Designing a minibinder against an XRE family regulator

The target is an XRE family transcriptional regulator from Chitinophagaceae, possibly one domain of it: MNKEKRQKLIKQMIDKGDITLFKEIFDFYDITPVILHLKTNHATLTSHINNPSRLRMGKIISIADYFGVDDFKMITIVYNQIQAERKSKRRK

The starting binder has 85 residues: NDEKEEEREFIAKGIKRRTKRMGPHYADVARDLGLPDKYIPGLAGVIADESDKYLEKNNYEVPKAEFNRDIERAVRKYAREILAQ

Modelled complex:
Amino acid sequence: MNKEKRQKLIKQMIDKGDITLFKEIFDFYDITPVILHLKTNHATLTSHINNPSRLRMGKIISIADYFGVDDFKMITIVYNQIQAERKSKRRK
Amino acid sequence: NDEKEEEREFIAKGIKRRTKRMGPHYADVARDLGLPDKYIPGLAGVIADESDKYLEKNNYEVPKAEFNRDIERAVRKYAREILAQ
Repeated sequence: MNKEKRQKLIKQMIDKGDITLFKEIFDFYDITPVILHLKTNHATLTSHINNPSRLRMGKIISIADYFGVDDFKMITIVYNQIQAERKSKRRK
Repeated sequence: NDEKEEEREFIAKGIKRRTKRMGPHYADVARDLGLPDKYIPGLAGVIADESDKYLEKNNYEVPKAEFNRDIERAVRKYAREILAQ
């Protein structure tokens, strides 16, 4: 399956609400093309996937552009994960 | 056809990655019931079997909230059956 088809499937899953956390994208989509698009490295992007509170807005928008997803939708799924992890951390 | 099969394989692979990532959560579900650690490795097969059943039943669509609940139910059943021995 080509890259454009994979990107479109991710967009559809986000738009339908099947993906609601940032890290869930990477259950389905390989990290390497996103690394190349962002001009970053594996360690940095993996760290952000596991702890997205360190993602800068420009990178979030660039990832939204990569998948063809509305900027606010991408911001929302990043925020959802940040909030879920903050709640888990408070309970400890 | 081949496009539909490729899409199903893409979804199935993603779900396997998700259930692997969720493994610690499912292990905690079993531990909360008192399952001893020596039985935790057996969860991998239980989770895989339930995931496969769900995907076939639901025509390889991306699972919703009931998917996780179905997996957790299977995990609890496994734990309870062992504890009843």

The site combines a hydrophobic patch, including target L9, I10, M13 and F28, with an acidic rim, including target D18, E24, D27 and D30. The binder's first helix lays F10, I11 and I15 on the patch and offers R17, R18 and R21 to the rim. Binder V62, in a loop, and K64, in the third helix, sit by target D18.

All structures and binding outcomes here come from computational prediction, not measurement. Each mutant changes binder residues in the working design, the best so far, and is compared with it.

R21A is predicted to diminish affinity sharply. Binder R21 lies against target K23 and, despite their like charges, forms a salt bridge with target D27. Alanine reaches neither, and binder R17 loses its bridge to target D30. These charge pairs probably help anchor the helix, and R21 stays.

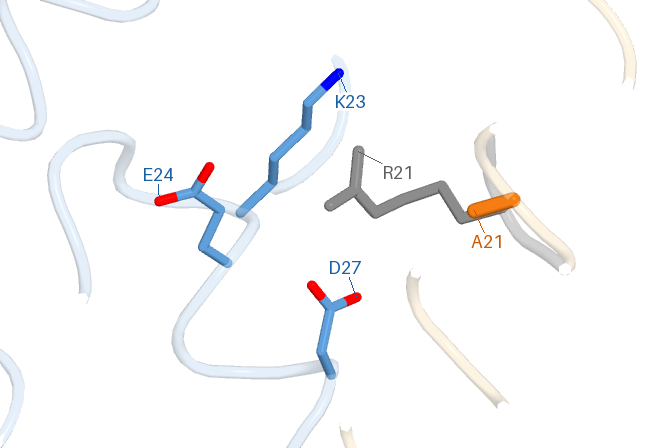
R21A near target K23, E24 and D27, with the old side chain gray, the new one orange and target residues blue. These views use one predicted model apiece and draw its polar contacts as dashes; some don't hold up in repeat predictions, and the text doesn't count them.

The mutant carrying P63N outperforms the working design in predicted binding. The loop proline makes no steady contact, and asparagine only brushes target D18. The benefit may be indirect: replacing proline frees the backbone, and binder K64 gains a hydrogen bond to target T20. Binder R18 trades its bridge to target D27 for a hydrogen bond to the target D18 backbone. P63N is carried forward.

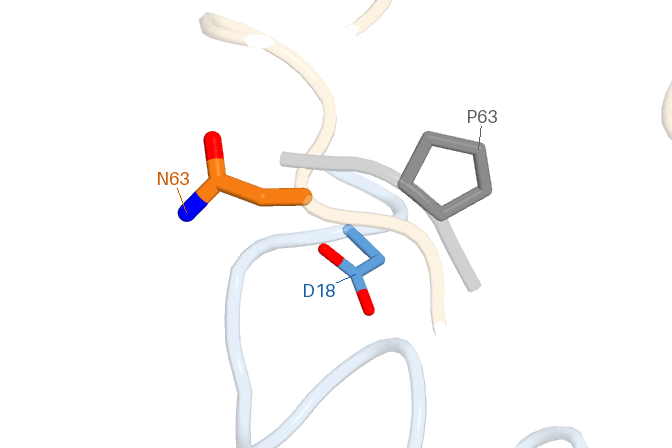
P63N near target D18, with the old binder laid onto the new pose.

Under E7I+K64L, the modelled interaction is favored. Binder position 7 rests on target L9 as before, now with a nonpolar side chain. At 64, lysine's polar bonds to target T20 and E24 give way to leucine packing against target I19, E24 and F28, with a backbone hydrogen bond to target D18. Binder R18 regains its bridge to target D27. Better hydrophobic coverage may explain the gain, though the changes share the credit. Both are kept.

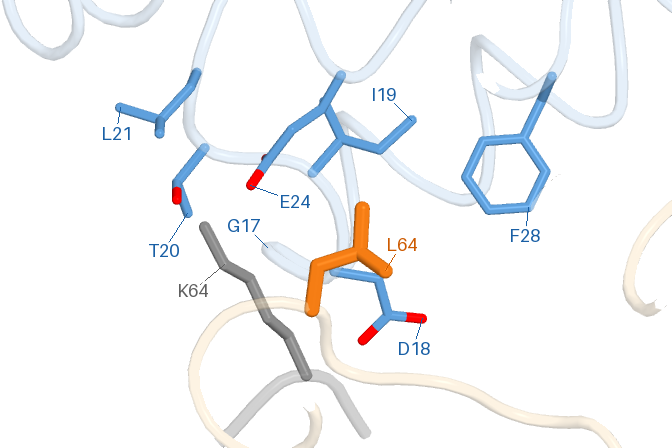
K64L with target G17, D18, I19, T20, L21, E24 and F28.

In the presence of G14A+E61Q, predicted binding falls steeply. Binder G14, in the first helix, only grazes target D27 and F28, whereas alanine presses on F28. Binder I7, F10 and I11 lose target L9, I10 and M13, respectively. In the loop, glutamine reduces a salt bridge with target K16 to a hydrogen bond. Either change could be responsible, and neither is kept.

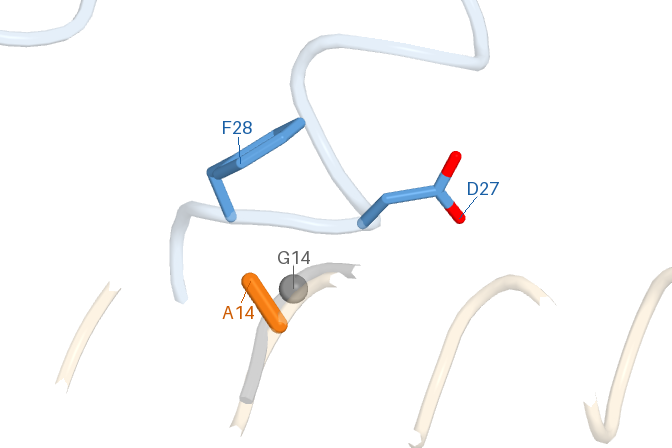
G14A beside target D27 and F28.

V62R is expected to weaken affinity greatly. Valine lightly touches target M13 and D18, while arginine finds no steady partner. Binder E61 loses its bridge to target K16, and binder N63 its hydrogen bond to the target G17 backbone. The long, charged side chain may unsettle the loop, so valine stays.

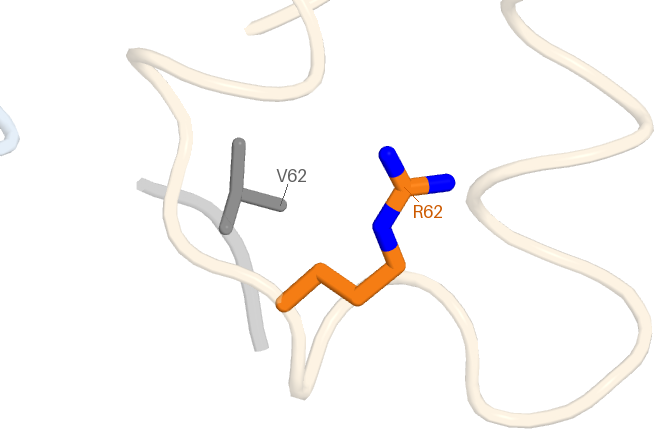
V62R, with the old binder laid onto the new pose and no target residue close enough to draw.

The L64Y mutant falls far short of the working design in predicted binding. Tyrosine touches target D18 and F28 but gives up leucine's backbone hydrogen bond and its packing on target I19 and E24. The loop's links to target K16 and G17 also disappear. The ring is probably too bulky here, and leucine stays.

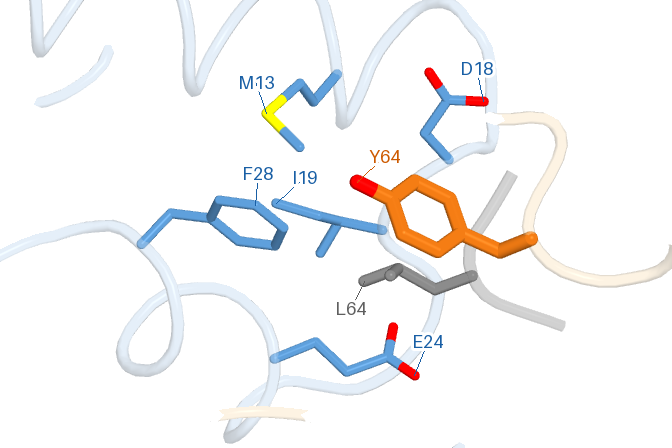
L64Y among target M13, D18, I19, E24 and F28.

With E6I+R21N, the computed interaction is disfavored. Binder position 6, early in the first helix, rests on target M1 either way. Asparagine at 21 only skims target D27, so the missing salt bridge is the likelier cause. The pair is dropped.

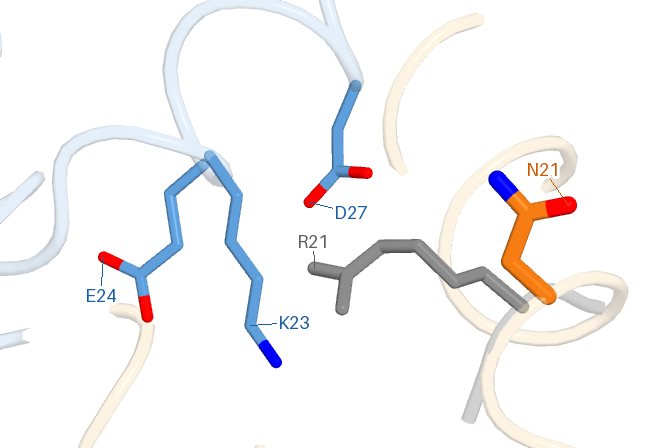
R21N near target K23, E24 and D27.

Given E6Q+V62M, binding appears diminished in the prediction. Glutamine keeps the contact with target M1. Methionine reaches target F28, but binder I11 loses that residue, and the loop again loses its links to target K16 and G17. The new contact may displace more useful ones. Neither change is retained.

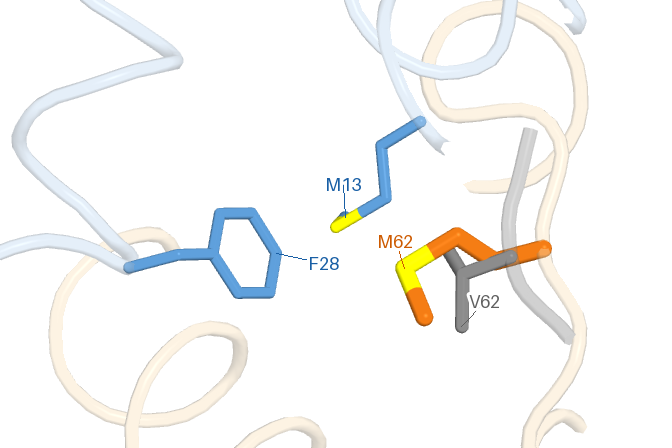
V62M near target M13 and F28.

E6W+I11Y seems, by prediction, to lower affinity severely. Tryptophan leaves target M1 for K5 and L9, while tyrosine keeps isoleucine's partners, target M13 and F28. Binder I7 loses target L9 and binder F10 loses target M1, suggesting that the added rings crowd their neighbors. Both are discarded.

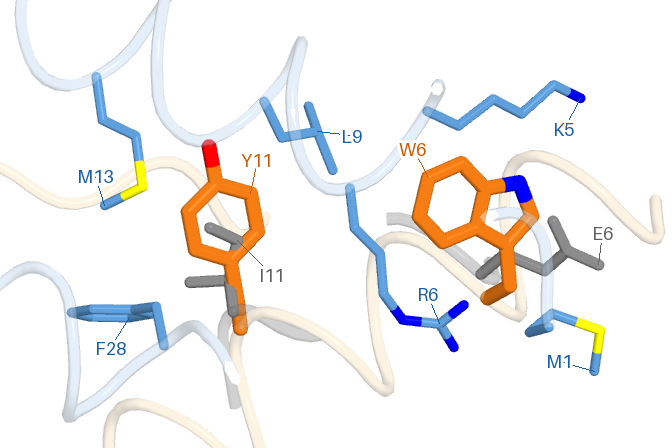
E6W+I11Y with target M1, K5, R6, L9, M13 and F28.

The binder carrying E6I+L64K is predicted to underperform the working design by a wide margin. Position 6 still touches target M1. Lysine recovers its polar bonds to target T20 and E24 but abandons target I19 and F28, and binder R17 and R18 lose their bridges to target D30 and D27. This supports a nonpolar residue at 64, although E6I may contribute. The working design stands.

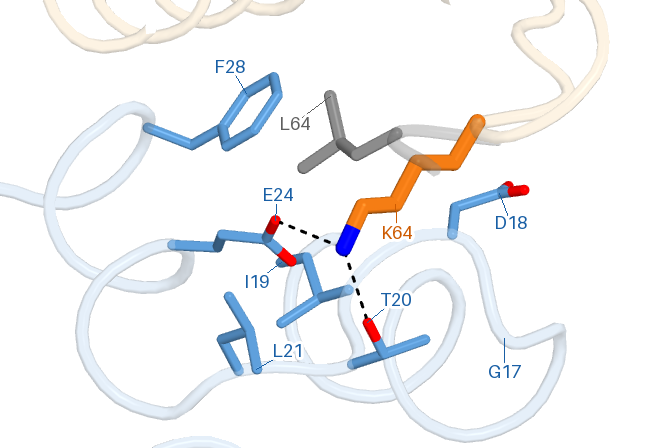
L64K with target G17, D18, I19, T20, L21, E24 and F28.

Under G14A+D52E, the modelled interaction is strongly disfavored. Binder position 52, in the second helix, makes no steady target contact with either side chain. Alanine again meets target F28, and the same contacts with target L9, I10 and M13 vanish. The repetition suggests that even a methyl group shifts the helix. The pair is set aside.

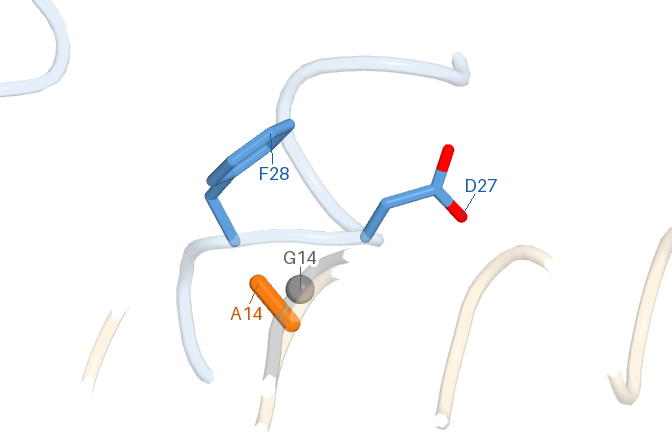
G14A next to target D27 and F28.

In the presence of V62Y, predicted binding is much diminished. Tyrosine packs against target M13, D18 and F28, more extensively than valine does. However, binder I11 loses target F28, and binder R18 loses its packing on target E24 and its bridge to D27. Every larger residue tried at 62 seems to disturb other contacts, so valine remains.

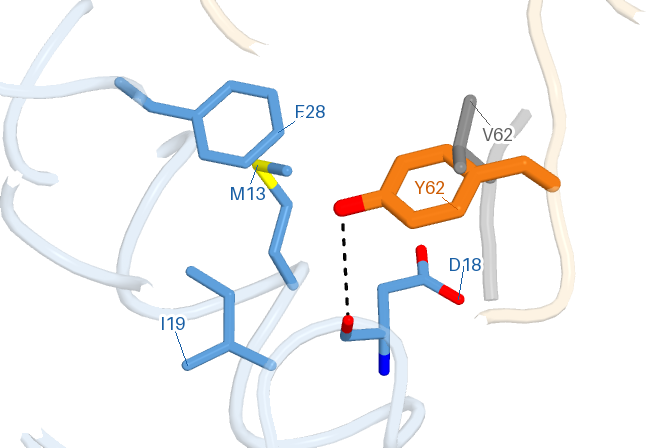
V62Y among target M13, D18, I19 and F28.

G14W is predicted to cut affinity drastically. Tryptophan spreads across target D27, F28, Y29 and D30, yet binder I7, F10 and I11 lose the same partners as with alanine. This change comes alone, strengthening the inference that the helix needs glycine to sit properly. G14 stays.

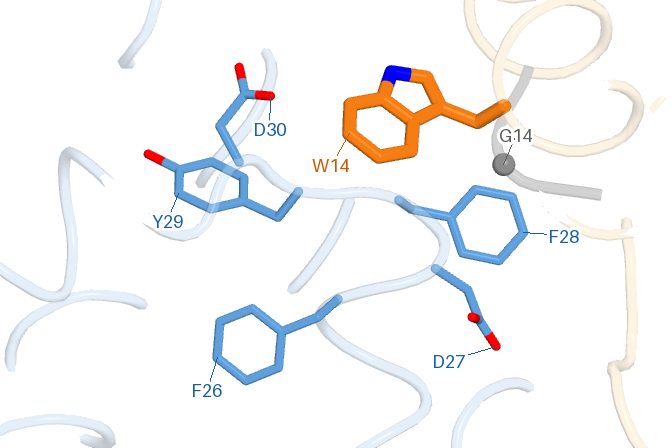
G14W with target F26, D27, F28, Y29 and D30.

The K4E+V29I mutant roughly matches the working design in predicted binding. Both positions lie in the binder's first helix without steady target contact, before or after, which probably explains why even a charge reversal is tolerated. The changes are not adopted.

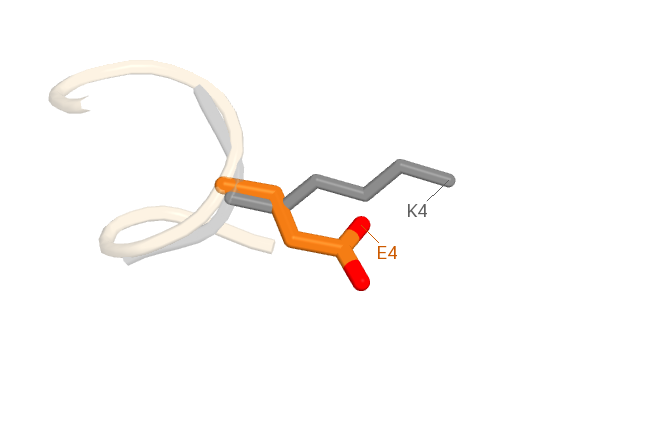
K4E, with no target residue close enough to draw.

With F10I+I11F, the computed interaction is heavily disfavored. Isoleucine at binder position 10 keeps most of the ring's partners but misses target I10. Phenylalanine at 11 still meets target M13 and F28, while binder I7 loses target L9 and binder I15 loses target F28. The swap preserves composition, so shape probably matters as well as hydrophobicity. It is not kept.

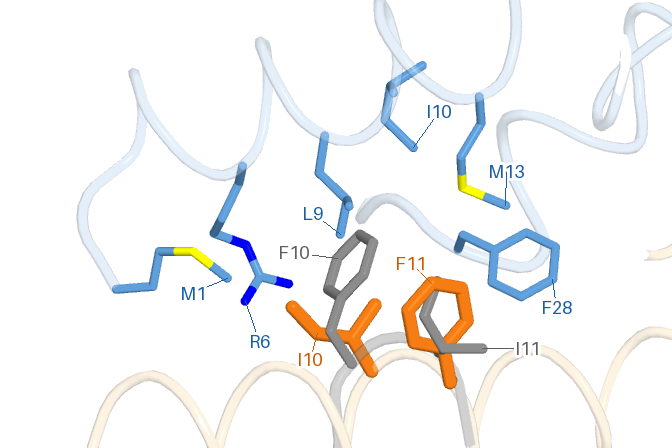
F10I+I11F with target M1, R6, L9, I10, M13 and F28.

Given R21S, predicted binding is diminished. Serine only grazes target D27 and forms no salt bridge, and binder L64 loses target I19. Arginine stays, since every shorter, neutral replacement tried sacrifices that bridge. The contacts do not clearly explain why alanine fares worse than serine.

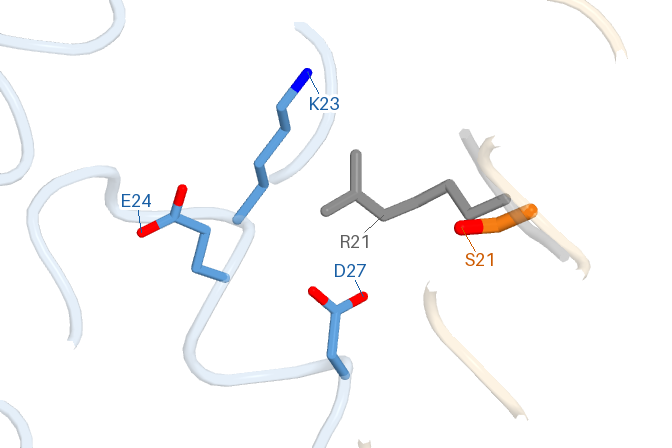
R21S near target K23, E24 and D27.

I11M+N63I is expected to reduce affinity. Methionine keeps the contacts with target M13 and F28. Isoleucine at 63 lacks asparagine's hydrogen bond to the target G17 backbone, and binder E61 and L64 lose their bonds to target K16 and D18. A loosened loop is a plausible cause, though the changes are not separated. Neither is kept.

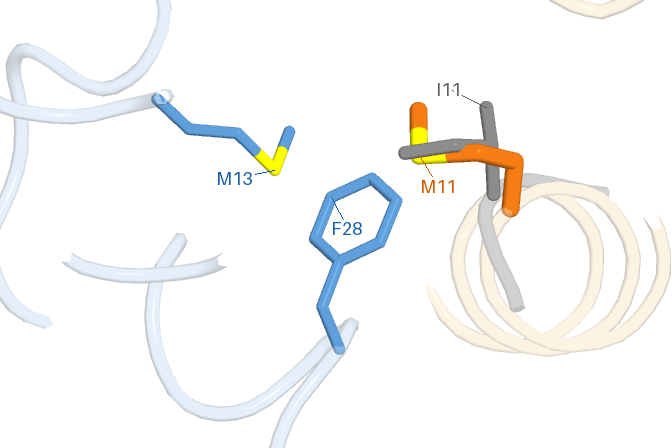
I11M beside target M13 and F28.

The best design overall carries E7I+P63N+K64L and is predicted to bind far better than the start, with a confidently modelled interface: NDEKEEIREFIAKGIKRRTKRMGPHYADVARDLGLPDKYIPGLAGVIADESDKYLEKNNYEVNLAEFNRDIERAVRKYAREILAQ

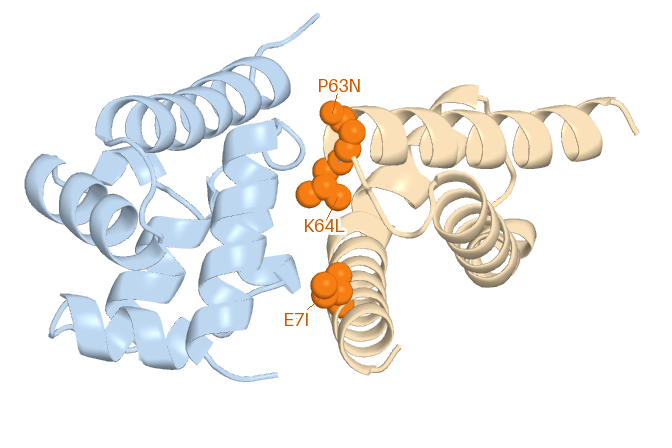
The final complex, with the target pale blue, the binder pale orange and side chains that differ from the start as orange spheres.

The predictions favor a closely fitted nonpolar face on the target's hydrophobic patch: an aromatic ring at binder position 10, and aliphatic side chains at 7, 11, 15 and 64. They favor glycine at binder position 14 and a compact valine at 62, where added bulk accompanies lost contacts elsewhere.

Around this core, they favor arginines at binder positions 17, 18 and 21 facing target D30, E24 and D27, with the most direct evidence at 21. In the loop, the favored design pairs binder E61 with target K16 and binder N63 with the target G17 backbone. The changes to avoid, according to these models, are shortening R21, putting lysine or tyrosine at 64, enlarging 14 or 62, and crowding the first helix with extra rings.